Mutating a nanobody against a halobacterial DUF488 protein

Our target was the DUF488 domain-containing protein from Halobacteria.

Target sequence: MACGTLTDTYVAAIQHGLVDLPADATRIGVVRQPTSWFHAAVDENLPELGPPEPLLESVRDAEEDMKMQGLCEEGAHNAAWDRVGFGDAYRDHLESDDSARAAVETLSERLAAGESLALVCYENTEKKRCHRTILREYLEQ

Starting nanobody, numbered sequentially rather than by an antibody scheme: QLQLVESGGGLVQAGGSMRLSCAASRNLSFSAMGWHRQAPGKQRELVAKIIDEYPSYADSVKGRFTISRDNTKNTVYLQMNSLKVEDTAVYYCAAIDSFGTYYYWGQGTQVTVSS

In silico complex, binder last:
Amino acid sequence: MACGTLTDTYVAAIQHGLVDLPADATRIGVVRQPTSWFHAAVDENLPELGPPEPLLESVRDAEEDMKMQGLCEEGAHNAAWDRVGFGDAYRDHLESDDSARAAVETLSERLAAGESLALVCYENTEKKRCHRTILREYLEQ
Amino acid sequence: QLQLVESGGGLVQAGGSMRLSCAASRNLSFSAMGWHRQAPGKQRELVAKIIDEYPSYADSVKGRFTISRDNTKNTVYLQMNSLKVEDTAVYYCAAIDSFGTYYYWGQGTQVTVSS
């Protein structure tokens, strides 16, 4: 299968020159609520590929509990992610939500046509889990 | 249910300094925090932001303003030095959560720089 390239990064890496993206890569944001800070870093944003709001509510509650128990920012984030089963729930969103499925199909077609894409959100995945990792795996299968 | 509350604004003479603070009402983590401002009759503009550990600034404030955050208190600060009359505006705190992005705004605090 002839494909464009697929990679991922985060906003700070783009803005501070920490990543070498292919010059022709289309920067696809995958955040629920893109703002002016975010729009400056991306070419497009697909909010339907951001985590669903009920999942965000549950993980925020879990994170607050973890921080109350004394975990640091990175530890609380990752423990909350694990506690609520965030990865599995996000994968279910990609499979069950009509708009998310349509967006995944469109990105898959763009890759198959030879377009290079970079998925973008805020989190440095060397430190904190991010939904974009699951989306990238989903698109590469 | 999450609130961002700005403080520290007020009246200051040109050339003076002022420090704004913004605290979150819940003990959550934020991927980014920052400051916008809106002068009368103008559009709201970005002043400074810090994403992860990396600050950045509007050209009009570089060298005069410093953004910092205290993650243990979910607080972001804006130190404003060498203030100019043109810095007069309502300053709004903003934050982005860490899980897939929800954007929160504060109510704003007035900064007035007199000549």

All structures and effects here were computed, and none was measured in an experiment.

1. We began with E53W, in the binder's CDR2. Basically, it pushed predicted binding nowhere. Binder Glu53 had formed a salt bridge with target Lys127, whereas the tryptophan found no lasting partner. Losing that bridge at no apparent cost suggested that it contributed little, as is common for charge pairs exposed to water. The starting design remained the current lead.

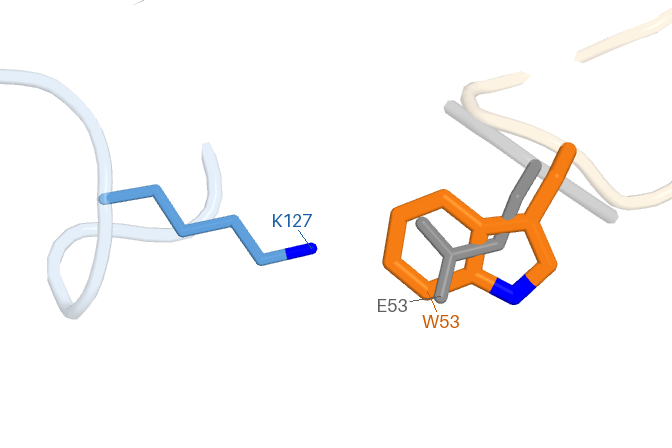
E53W near target Lys127, with the old side chain in gray, the new one in orange and the target in blue. In every panel, a dashed line is a polar contact in that particular model; only those that persist from model to model count as bonds in the text.

2. For G34A in CDR1 with I96P in CDR3, the computed outcome against the current lead was a large loss. Binder Gly34 had only grazed target Trp37, while Ile96 had rested against target Trp37 and Tyr122. The mutant could not be placed reliably on the target, so there were no new contacts to inspect. Proline may have distorted the base of CDR3, or alanine may have crowded its surroundings.

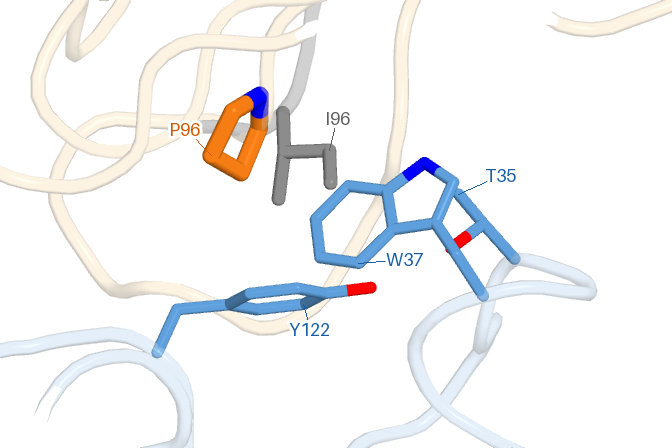
I96P with target Thr35, Trp37 and Tyr122.

3. L28F, in CDR1, was worth a look because it didn't move modelled binding. Binder Leu28 had lain against target Arg60 and Glu64, with a backbone hydrogen bond to Lys67. Phenylalanine kept only the Arg60 contact. CDR3 also shifted, with binder Phe99 reaching target Leu56 and binder Ser98 releasing target His77, so gains and losses may have cancelled.

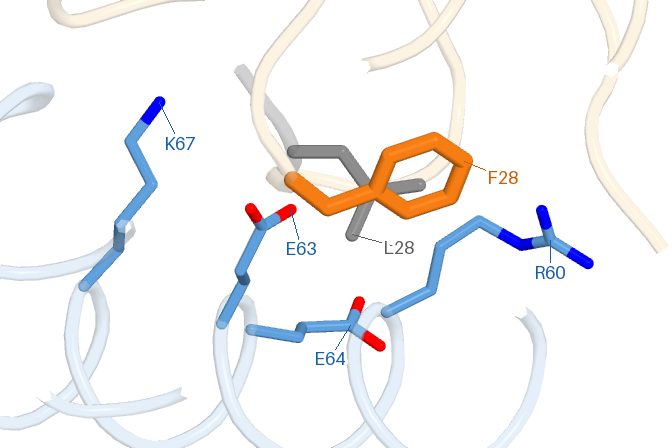
L28F with target Arg60, Glu63, Glu64 and Lys67.

4. With G100E in CDR3, predicted affinity held. Binder Gly100 had made a backbone-to-backbone hydrogen bond with target Arg32. Glutamate instead settled among target Cys121, Tyr122, Glu123 and His131, bonding to the backbone of Tyr122 and Glu123. That also put its negative charge beside target Glu123, and the binder lost hydrogen bonds to target Glu63 and Lys67, which plausibly offset the new contacts.

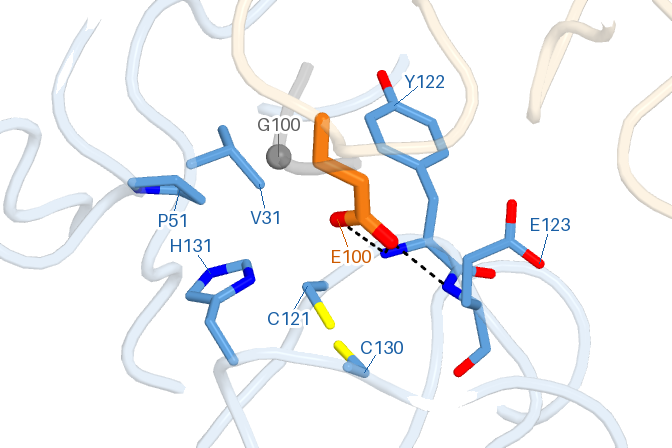
G100E with target Cys121, Tyr122, Glu123 and His131.

5. Given N27E in CDR1 and I96G in CDR3, the expected binding was greatly diminished. Binder Asn27 had hydrogen-bonded to target Lys67, but glutamate merely brushed Glu64, Lys67 and Met68. Glycine at binder position 96 gave up the contacts with target Trp37 and Tyr122, and binder Ser31 let go of target Tyr122 and Glu123. Both mutants lacking Ile96 had thus fared badly, hinting that its hydrophobic bulk mattered, though each carried a second mutation.

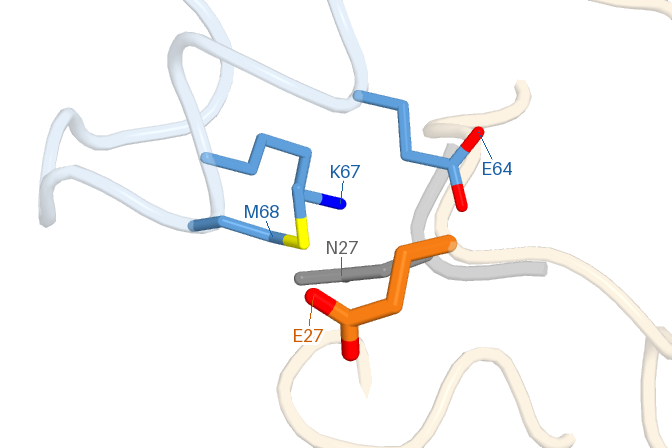
N27E with target Glu64, Lys67 and Met68.

6. Mutant S29R, in CDR1, behaved in the predictions as a compromised binder. The small hydroxyl of binder Ser29 had hydrogen-bonded to target Glu63 and Lys67. Arginine kept the backbone bond to Glu63 but lost those side-chain bonds. It reached a salt bridge with target Glu123, at the price of approaching the positive Lys128. A short polar side chain apparently suited this spot better, and serine stayed.

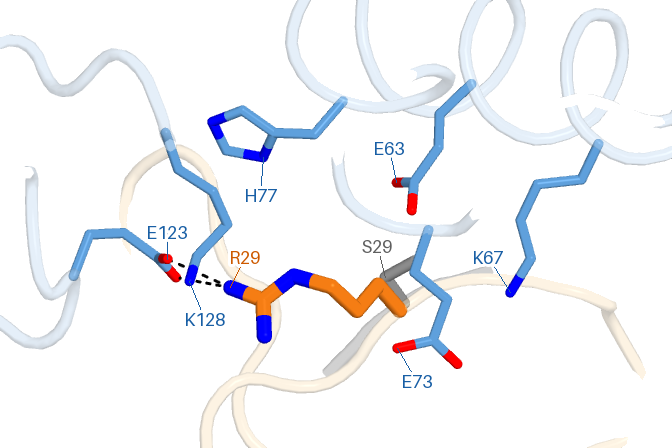
S29R with target Glu63, Lys67, Glu123 and Lys128.

7. Next came L28Y in CDR1 with Y102F in CDR3. Basically, the pair pushed predicted binding upward. Binder Tyr28 lay along target Arg60 and Glu64, as leucine had, though without the backbone bond to Lys67. The ring at binder position 102, now lacking its hydroxyl, moved from target Gln33 to target Glu53 and Leu56. Nearby, binder Phe99 left target Val59 and gained Pro51, Leu56 and His131. Better seating of the CDR3 rings was a reasonable explanation, but neither mutation could be credited separately. Both were carried forward in what became the current lead.

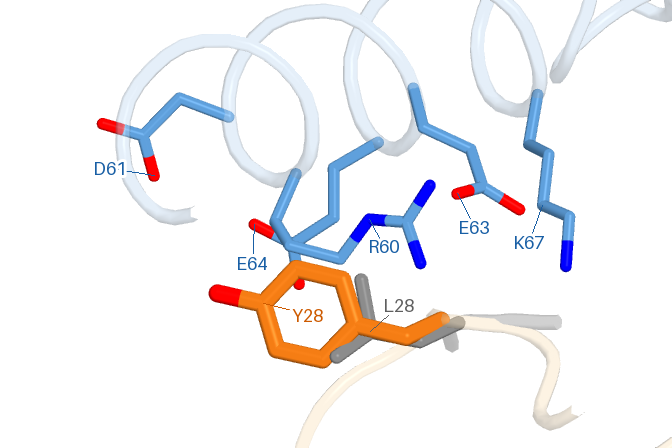
L28Y with target Arg60, Asp61, Glu63, Glu64 and Lys67.

8. The computed outcome for D97E in CDR3, with the current lead as the point of comparison, was a wash. In that lead, binder Asp97 only skimmed target Leu56 and Arg60. Glutamate, longer by one carbon, formed a salt bridge with Arg60. The cost of shedding water and fixing a flexible side chain may have consumed the benefit, and aspartate was retained.

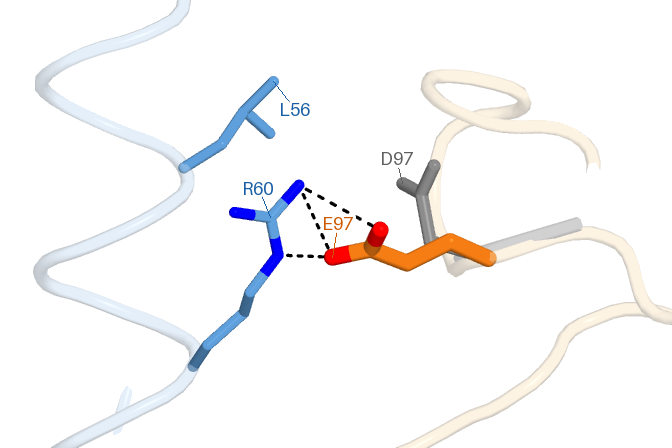
D97E with target Leu56 and Arg60.

9. N27I, in CDR1, deserved a look because it left modelled binding about where it was. Binder Asn27 had made a backbone hydrogen bond to target Glu64, while isoleucine leaned against Glu64 and Lys67. The carbon stems of charged residues can support a nonpolar neighbour, so this may have been an even trade. The mutation was not kept.

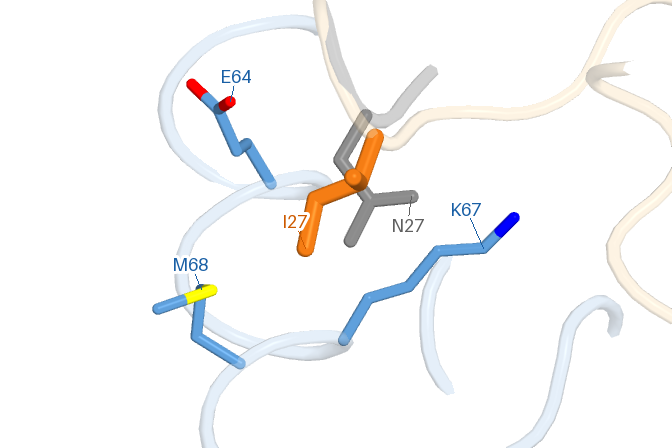
N27I with target Glu64, Lys67 and Met68.

10. As a result of Y54F in CDR2 and F102K in CDR3, predicted affinity decreased sharply. Binder Phe54 touched target Ala12, His16 and Leu18 just as tyrosine had. Binder Lys102, however, abandoned target Glu53 and Leu56 and lay against the like-charged Arg60, while binder Phe99 lost target Pro51. Repulsion and the missing ring made F102K the likelier cause, although it was not tested alone.

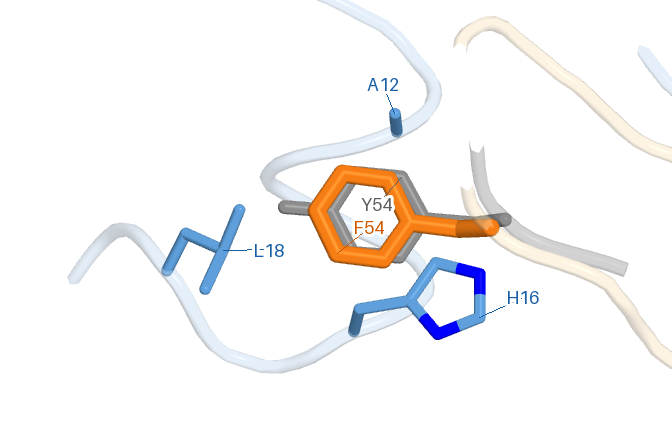
Y54F with target Ala12, His16 and Leu18.

11. Given F99Y in CDR3, the expected binding was improved. Binder Phe99 had occupied a pocket formed by target Pro51, Leu56, His77, Trp81, Phe86 and His131. Tyrosine kept all of these but His131 and added a hydrogen bond to His77. Elsewhere, binder Tyr28 slipped off target Glu64. The hydroxyl seemed to satisfy a polar partner in a largely hydrophobic pocket, and this mutant became the current lead.

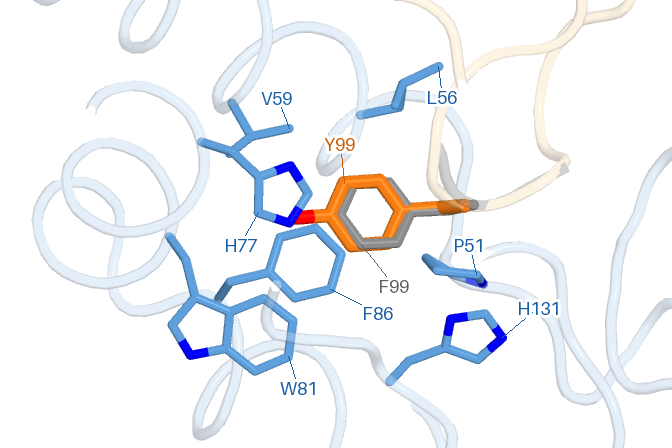
F99Y with target Pro51, Leu56, His77, Trp81 and Phe86.

12. Mutant I51L, in CDR2, was predicted to behave much like the current lead. Binder Ile51 had contacted target Ala12 and Trp37. Leucine kept both and added Val11, and binder Ile96 regained target Trp37. This hydrophobic patch appeared to accept either isomer without rewarding the extra contact, so isoleucine stayed.

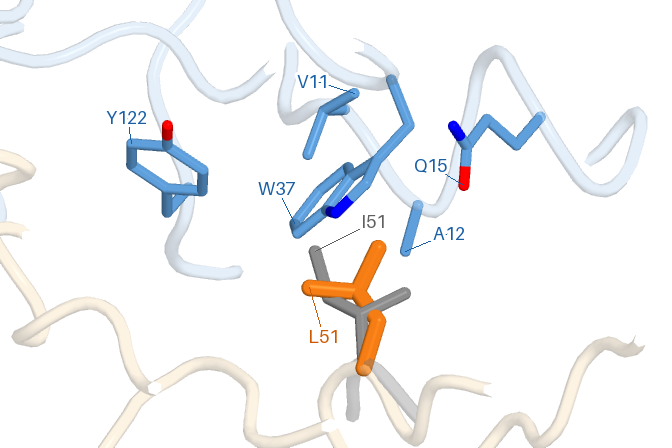
I51L with target Val11, Ala12 and Trp37.

13. Next came K49V in CDR2 with G100W in CDR3. Basically, they pushed computed binding far downward. Valine at binder position 49 still touched target Trp37 but lost lysine's hydrogen bond to target Gln15. Binder Trp100 kept glycine's backbone bond to target Arg32, lost the one to Gln33, and spread across target residues including Pro51, His77, Trp81 and Tyr122. Some of those also lined the pocket holding binder Tyr99, so crowding was possible. The contacts alone did not explain so large a loss or say which mutation caused it.

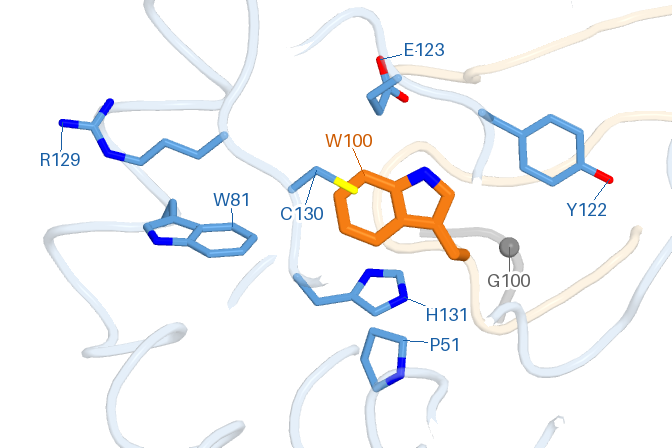
G100W with target Pro51, Trp81, Tyr122, Glu123 and His131.

14. For Y99M in CDR3, the predicted outcome relative to the current lead was a loss. Methionine still reached target Pro51, Leu56, Trp81 and Phe86, and picked up His131, but it neither touched nor bonded to His77. Tyrosine had now outperformed both phenylalanine and methionine, suggesting that this pocket rewarded a ring with a hydroxyl over hydrophobic filling alone.

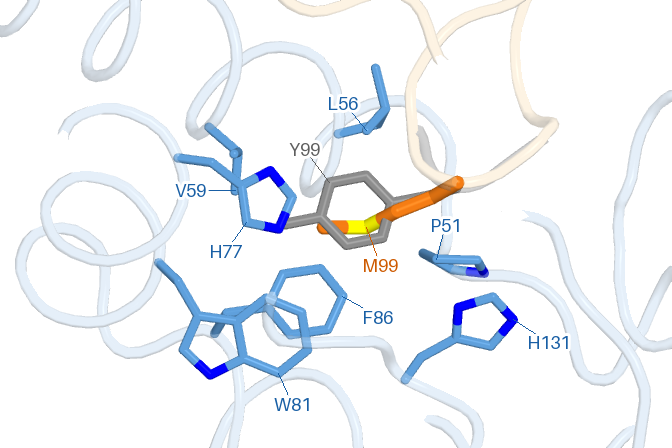
Y99M with target Pro51, Leu56, His77, Trp81 and Phe86.

15. T101G, in CDR3, was worth a look because it made little difference to modelled binding. Binder Thr101 had sat against target Glu53 and Leu56, whereas glycine made only glancing contact with Arg32, Gln33 and Leu56. Binder Tyr99 meanwhile gained target Val59 and His131, perhaps compensating for the missing side chain. The current lead was unchanged.

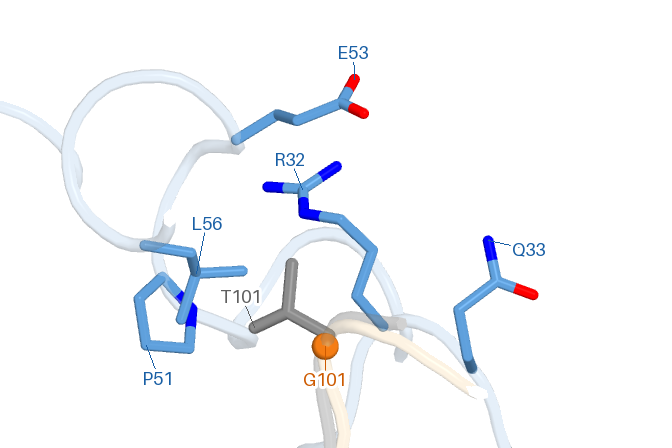
T101G with target Arg32, Gln33, Glu53 and Leu56.

The best design overall was mutant 11, carrying L28Y, F99Y and Y102F. It was predicted to bind far better than the starting nanobody, and its interface was modelled with confidence.

Final sequence: QLQLVESGGGLVQAGGSMRLSCAASRNYSFSAMGWHRQAPGKQRELVAKIIDEYPSYADSVKGRFTISRDNTKNTVYLQMNSLKVEDTAVYYCAAIDSYGTFYYWGQGTQVTVSS

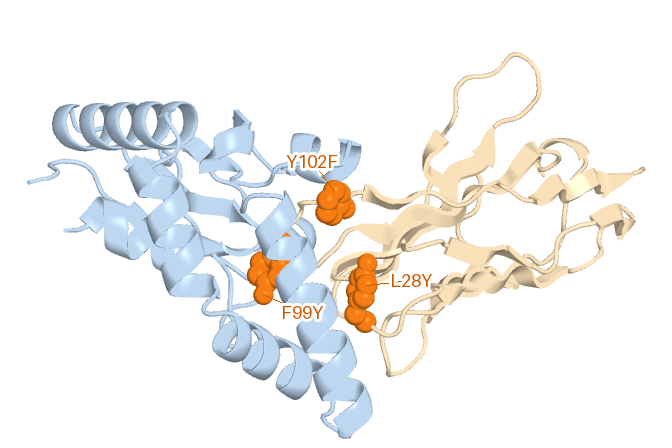
The final complex, with the target in pale blue, the binder in pale orange and the side chains from L28Y, F99Y and Y102F as orange spheres.

So what did this target want from a binder? Most clearly, the predictions favored tyrosine at binder position 99, with its ring among target Pro51, Leu56, Trp81 and Phe86 and a hydrogen bond to His77. They also favored, as a pair, binder Phe102 against target Glu53 and Leu56 and binder Tyr28 against target Arg60. At binder position 29, beside target Glu63 and Lys67, small polar serine was preferred to arginine. Less certainly, they supported keeping hydrophobic Ile96 of the binder near target Trp37 and Tyr122. Binder positions 27, 51, 53, 97 and 101 each tolerated the single mutation tried there.

The predictions argued against arginine at binder position 29 and methionine at 99. On the evidence of double mutants only, they also discouraged proline or glycine at 96, tryptophan at 100, and a positive charge at 102 next to target Arg60. New salt bridges or a broader contact surface were not enough in themselves to improve predicted binding.